Side-chain swaps in a minibinder for a LysR substrate-binding domain

The target is a LysR substrate-binding domain-containing protein from Bacillales: MKWEEKLSRWLGTQIEVHIEDQAGLDPIAPPKKMKLEKIRISEDQDFMQMYMSEHQFLAIPLRGEEHTSLISSEHGTILRSADIAAQLVYKVHFGF

The starting design is an 83-residue minibinder: SEVRIAAYKFLAVIGPGGPQGPRSASEKRQVEEFFKRVPAAREAIDEIIRRVERKIARPDLPPEDRAHWRRIREILLEIRERQ

Predicted starting complex, target first:
């Protein structure tokens, strides 16, 4: 199932994006709250583009299935994606 | 290497799809805040500029992304001149 289809249930909802250093100790940027308007996969297949408006998006790296996973719990759902070259971990929180 | 890693972090954070969203009048502030959060970036500034120039040169880059990287390149050149 494509990422767009897996995450389509969250369209129109608020999400929160965290970008952290590889150890998860230091945020590399402030957490970003946004309304998820649409999802697109970049033409090179390297990024999931999470749109907050018609022209504004946040890009989540797609570095292979071993580095990108969807984790569900009683507290919500998290998309976790690691960018090994940049030593960054992206965590996208849904349904909180 | 830390220089290469700092450059990759810069591209991810400052890029068109970075956490601050599309570029606004505050692009210079965003770059300056990055250099505060990632101290190695000062020593990596030549590598960052080279990688930004490669982004600008990509034939398949959307025009708005190319314009973004050109503005970022100008900011980086300004910062390097002040060092």
């Amino acid at each position: 199932m494509k990422w767009e289809e897996k995450l389509s249930r969250w369209l129109g909802t608020q999400i929160e994006v965290h970008i952290e250093d590889q150890a998860g100790l230091d945020p590399i940027a402030p957490p970003k709250k946004m309304k998820l308007e649409k999802i697109r996969i970049s033409e090179d297949q390297d990024f999931m583009q999470m749109y907050m408006s018609e022209h504004q998006f946040l890009a989540i790296p797609l570095r292979g299935e071993e580095h990108t996973s969807l984790i569900s719990s009683e507290h919500g759902t998290i998309l976790r994606s690691a960018d090994i070259a940049a030593q960054l971990v992206y965590k996208v929180h849904f349904g909180f | 290497s830390e220089v290469r890693i700092a450059a990759y972090k810069f591209l991810a954070v400052i890029g068109p799809g970075g956490p601050q969203g599309p570029r606004s009048a505050s692009e210079k502030r965003q770059v300056e805040e990055f250099f505060k959060r990632v101290p190695a970036a000062r020593e990596a500034i030549d590598e960052i500029i080279r990688r930004v120039e490669r982004k600008i040169a990509r034939p398949d880059l959307p025009p708005e992304d190319r314009a973004h990287w050109r503005r970022i390149r100008e900011i980086l050149l300004e910062i390097r001149e002040r060092q």

The site includes target strand residues I19, D21, K32, F57, L58, A59, D83, Q87, L88 and Y90, helical A85 and A86, and loop residues P27, I28, A29, E43, D44 and M52. All structures and effects here come from computation, not experiment. Each mutant is built from, and compared with, the working design, the best one so far. Residues belong to the binder unless marked as the target's.

Problem: K9, in helix 1, forms a salt bridge with target D21 and packs against target A86, Q87 and L88. P19, in helix 2, rests on target I19 and A29. What does K9W+P19M do?

Solution: The pair is computed to be highly unfavorable, and no reliable pose emerges. Tryptophan cannot form the salt bridge and methionine lacks proline's rigidity, so either could be responsible.

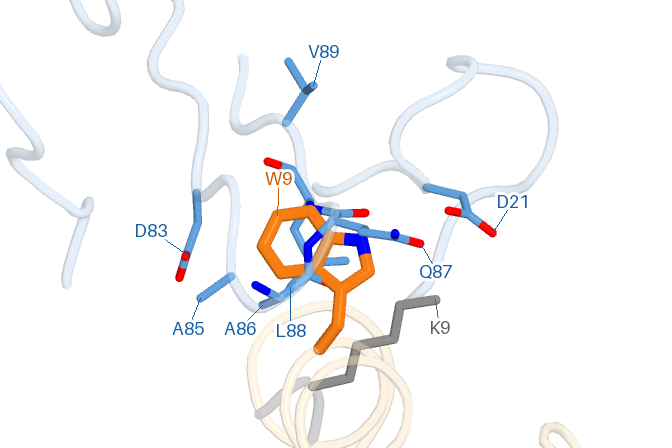
K9W laid onto the earlier pose near target D21, A86 and L88, with the old side chain gray, the new one orange and target residues blue. Each close-up shows one of several predicted models, with close polar atoms joined by dashes; only those that persist from model to model count as bonds in the text.

Problem: P16, in the loop after helix 1, only grazes target F57. How does P16T fare?

Solution: It underperforms badly in silico, with no dependable placement on the target. So light a contact hardly explains this; the proline ring may instead hold the loop in shape.

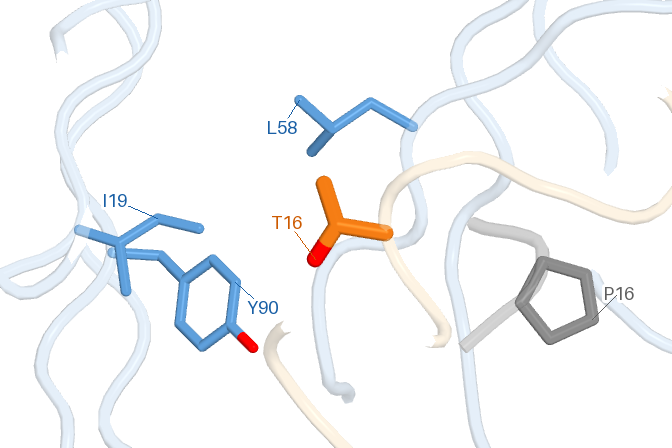
P16T laid onto the earlier pose near target I19, L58 and Y90.

Problem: What happens when P19V alone replaces the proline lying against target I19 and A29?

Solution: The swap is predicted to weaken binding greatly, and the pose becomes uncertain. Valine is also small and nonpolar, which suggests that proline's ring shape or backbone constraint matters here.

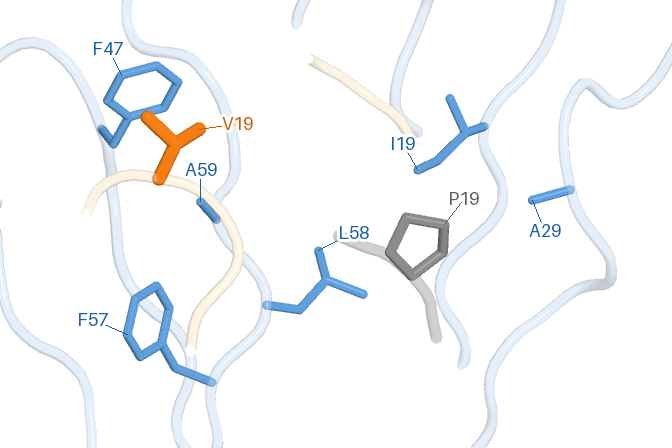
P19V laid onto the earlier pose near target I19, A29 and L58.

Problem: A12, in helix 1, brushes target L88 and Y90, while P19 meets target I19 and A29. What follows from A12P+P19I?

Solution: The mutant falls far behind in silico and has no trustworthy pose. Proline may disrupt helix 1, and isoleucine may share valine's difficulty at position 19; the effects cannot be separated.

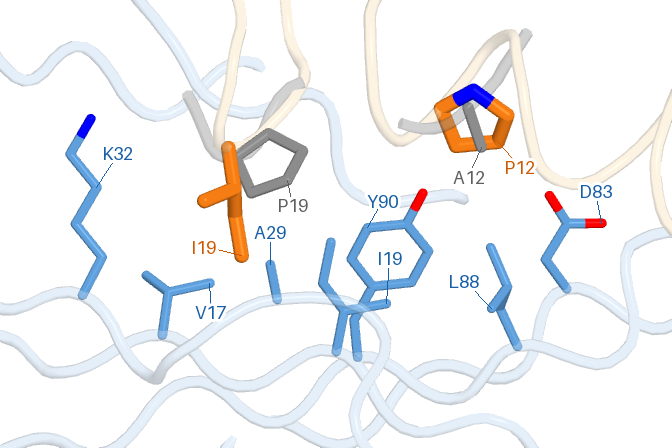
A12P+P19I with target I19, A29, L88 and Y90.

Problem: The backbone of loop residue G17 hydrogen-bonds to the backbone of target A59. What is the effect of G17Y?

Solution: A large weakening of binding is predicted, with no convincing pose. Glycine can adopt backbone angles that other residues find costly, and this loop may need them.

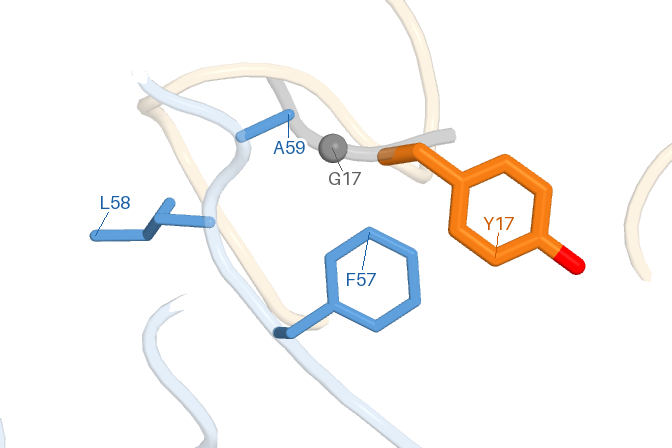
G17Y with target F57, L58 and A59.

Problem: G17A adds just a methyl group to the residue bonded to target A59. How does it compare?

Solution: It too is computed to be very unfavorable, leaving the pose unresolved. That even alanine costs so much points toward backbone geometry more than bulk.

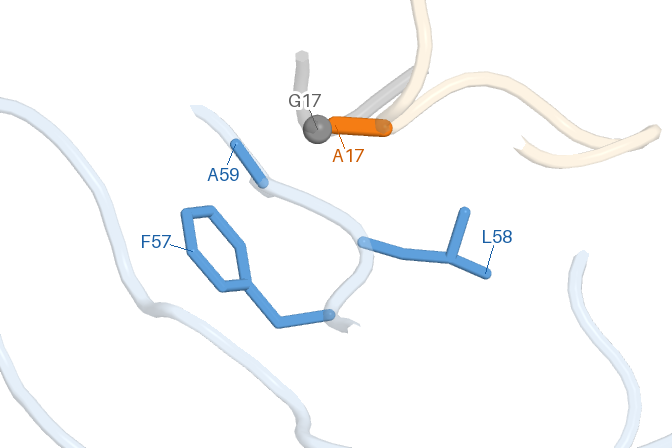
G17A with target F57, L58 and A59.

Problem: V13, in helix 1, packs against target I28, while K36, in helix 3, makes no lasting target contact. What does V13L+K36E do?

Solution: The mutant outperforms the start in silico and becomes the working design. L13 reaches target I19 and L88 as well as I28, and K9 gains a hydrogen bond to the backbone of target A86, although V38 leaves target I28. E36 stays off the interface. Leucine's longer reach into this nonpolar patch is the likelier cause, but neither swap is tested alone.

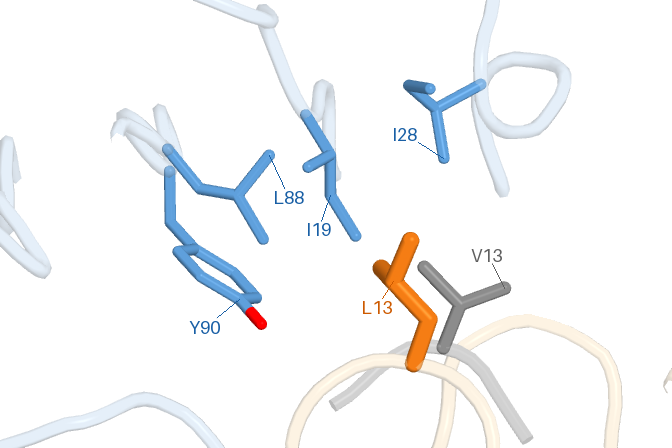
V13L with target I19, I28, L88 and Y90.

Problem: In the working design, P22 of helix 2 lies against target M52. What comes of P22L?

Solution: It is predicted to strengthen binding, and joins V13L+K36E in the working design. L22 packs against target K32, plausibly along the nonpolar stretch of the lysine. P19 trades target A29 for target L58, and L13 loses target I19, so the gain may partly reflect a resettling of the interface.

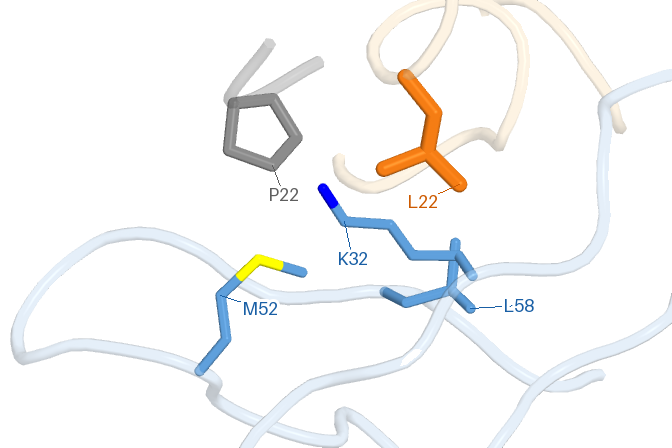
P22L with target K32, M52 and L58, the old binder laid onto the new pose.

Problem: Q20, in helix 2, has no persistent target contact, and L22 leans on target K32. How does Q20G+L22P perform?

Solution: The combination is computed to be unfavorable, so the working design stands. G20 makes no steady contact and P22 meets target Q56. P19 loses target L58, and R37 loses its hydrogen bond to the backbone of target P27. Undoing the leucine probably contributes, and glycine may also loosen the helix.

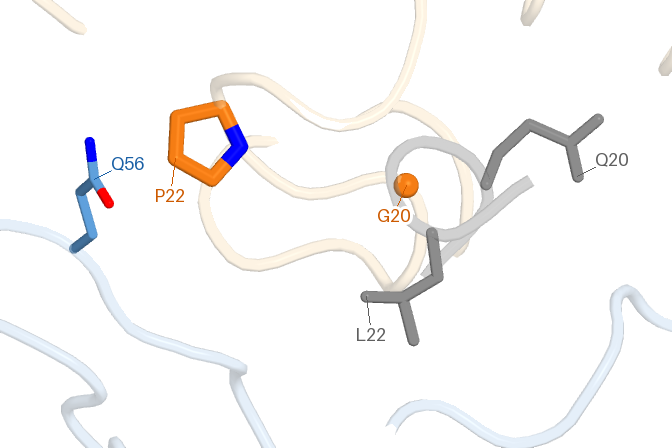
Q20G+L22P with target Q56, the old binder laid onto the new pose.

Problem: A12 lightly touches target D83, A86, L88 and Y90, and L22 packs against target K32. What results from A12S+L22N?

Solution: Binding is predicted to weaken sharply. S12 hydrogen-bonds to target Y90 and N22 to the backbone of target F57, but the binder shifts and P19 comes off target L58. The new polar bonds apparently do not repay the lost packing, though neither swap can be singled out.

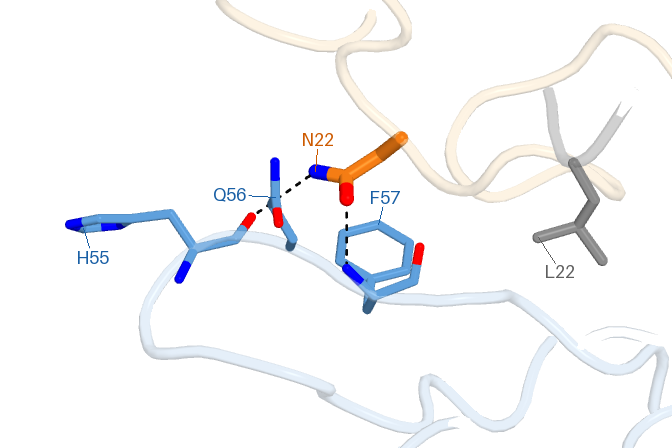
L22N with target H55, Q56 and F57, the old binder laid onto the new pose.

Problem: G17 still pairs its backbone with that of target A59. What does G17R do in this working design?

Solution: It underperforms by a wide margin in silico. R17 keeps the backbone bond and packs against target F57, while R58 loses its salt bridge to target D44. Strain in the loop could outweigh the added contact.

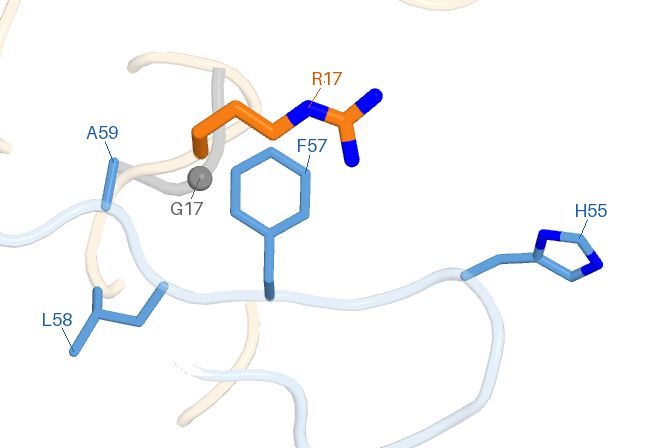
G17R with target H55, F57, L58 and A59.

Problem: K9 pairs with target D21, hydrogen-bonds to the backbone of target A86 and packs against target L88. How does the polar but neutral K9Q fare?

Solution: The swap is computed to be strongly unfavorable. The binder adopts a different pose, with Q9 against target L58 and A59 and hydrogen-bonded to the latter's backbone. Lysine's charge and reach probably help fix the original orientation.

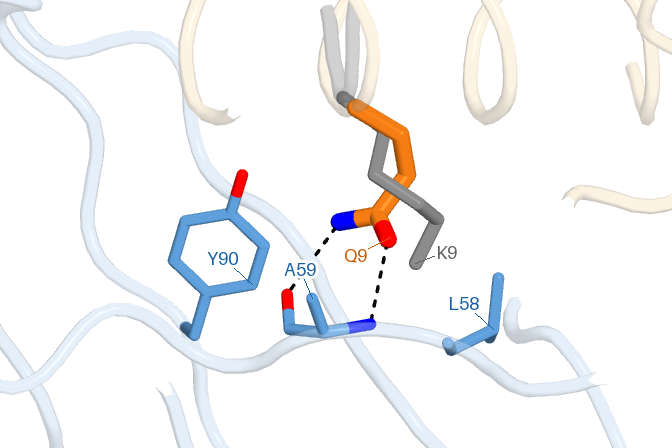
K9Q with target L58, A59 and Y90, the old binder laid onto the new pose.

Problem: G17M puts a flexible, uncharged side chain at the backbone link to target A59. What is the outcome?

Solution: Much weaker binding is predicted. M17 retains the link and packs against target F57, but K9 loses its bond to the backbone of target A86. Small, aromatic, charged and flexible replacements all do poorly, consistent with a need for glycine's backbone freedom.

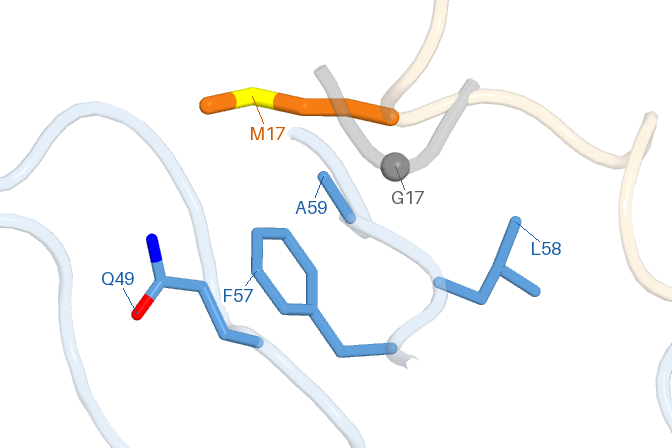
G17M with target Q49, F57, L58 and A59.

Problem: The neighboring loop residue, G18, just skims target L58. What does G18M bring?

Solution: In silico, it greatly underperforms the working design. M18 packs against target M52, F57 and L58 and forms a backbone bond with target F57. Q20 engages target L58 and A59, and L13 moves from target I28 to target I19. However, G17 loses its bond to target A59 and P19 leaves target I19. The new contacts seem to displace more valuable ones.

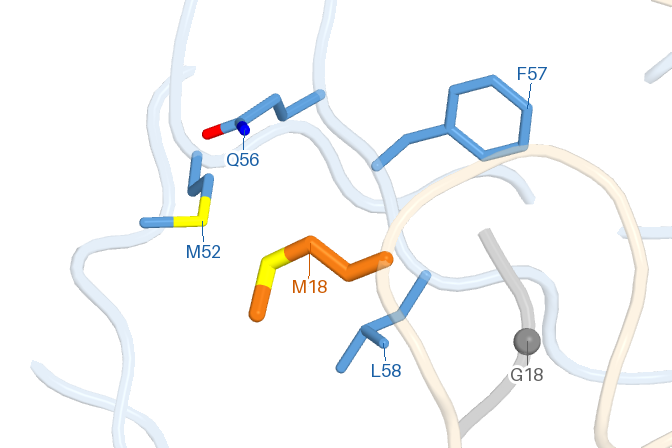
G18M with target M52, Q56, F57 and L58, the old binder laid onto the new pose.

Problem: What happens when K9Y places an aromatic ring where lysine contacts target D21, A86 and L88?

Solution: The change is computed to be severely unfavorable, and no credible pose is found. Tyrosine can donate a hydrogen bond but, like glutamine, offers target D21 no positive charge, which is the likely problem.

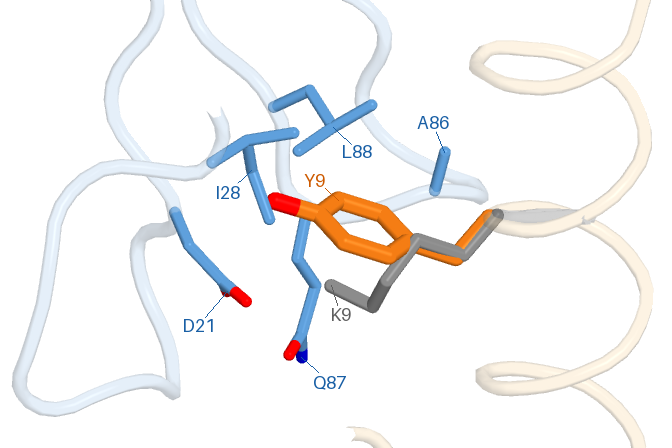
K9Y laid onto the earlier pose near target D21, A86 and L88.

Problem: P16 makes glancing contact with target F57 and A59, and R58, in a binder loop, forms a salt bridge with target D44. How does P16S+R58K compare?

Solution: The pair is predicted to weaken binding substantially, with the placement left in doubt. Lysine keeps the charge, and P16T was costly by itself, so losing the proline is the stronger suspect, though R58K may contribute.

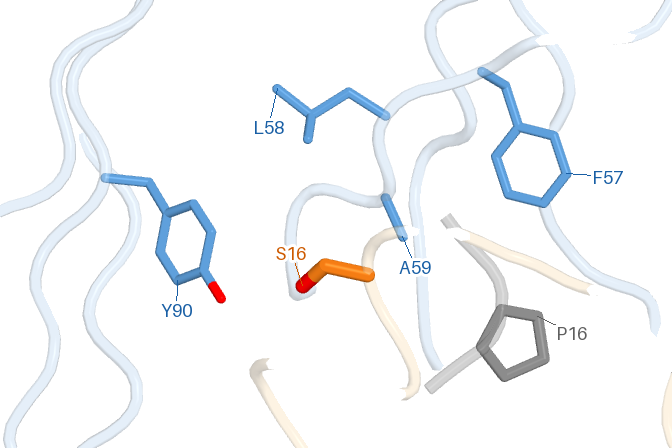
P16S laid onto the earlier pose near target F57, L58, A59 and Y90.

Problem: In helix 1, Y8 covers target A85 and A86, and L13 contacts target I28 and L88. What does Y8F+L13F do?

Solution: The mutant underperforms heavily in silico and yields no reliable pose. Phenylalanine may be too bulky where valine and leucine fit, or the hydroxyl of Y8 may matter; the known contacts do not decide between these.

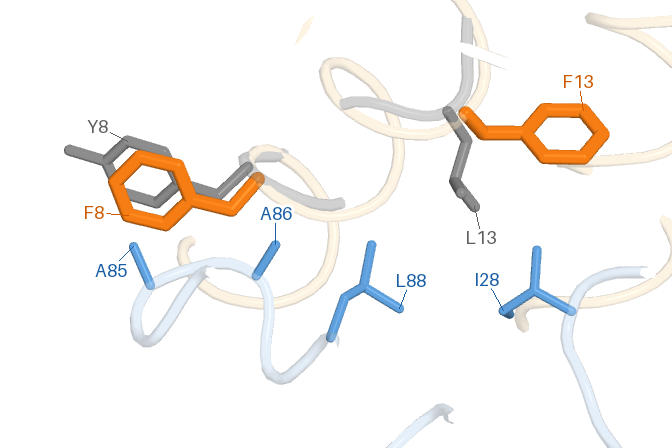
Y8F+L13F laid onto the earlier pose near target I28, A85, A86 and L88.

Problem: K9 contacts target D21, A86 and L88, and L13 sits against target I28 and L88. What follows from K9Y+L13E?

Solution: This pair is computed to be deeply unfavorable, with no dependable pose. K9Y does as much alone, so the share of L13E is unknown, although a charge would be expected to suit that nonpolar patch poorly.

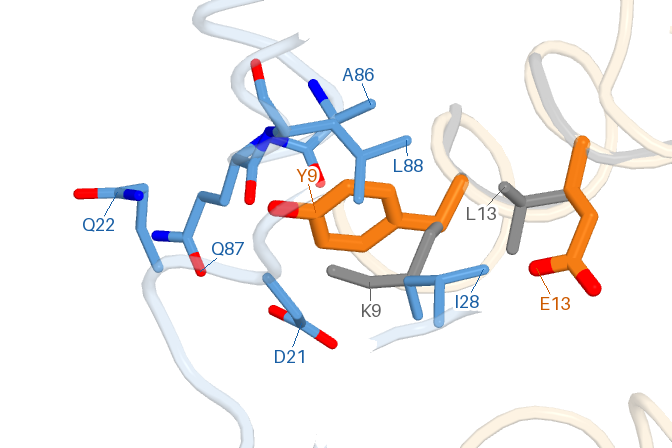
K9Y+L13E laid onto the earlier pose near target D21, I28, A86 and L88.

The best design overall carries V13L+P22L+K36E, far outperforms the start in silico and has a confidently predicted interface: SEVRIAAYKFLALIGPGGPQGLRSASEKRQVEEFFERVPAAREAIDEIIRRVERKIARPDLPPEDRAHWRRIREILLEIRERQ

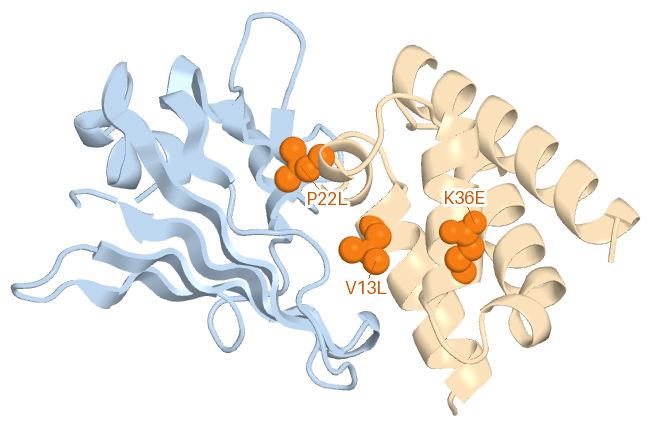
The whole final complex, with the target pale blue, the binder pale orange and side chains that differ from the start as orange spheres.

Against this target, the predictions favor lysine at position 9, pairing with target D21 and the backbone of target A86, and a medium-sized aliphatic residue such as leucine at 13, against target I28 and L88. They favor keeping P16, G17, G18 and P19, which probably shape the chain so that G17 bonds to target A59 and P19 packs against target I19 and L58. Position 22 does best with leucine against target K32.

Other modelled contacts are not tested individually: I5 on target Q87, Y8 on target A85 and A86, R23 and R37 bonding to the backbones of target I28 and P27, and R58 pairing with target D44. The predictions argue against removing the charge at 9, adding side chains at 17 or 18, replacing the prolines at 16 or 19, and gaining new contacts at the expense of those that hold the pose.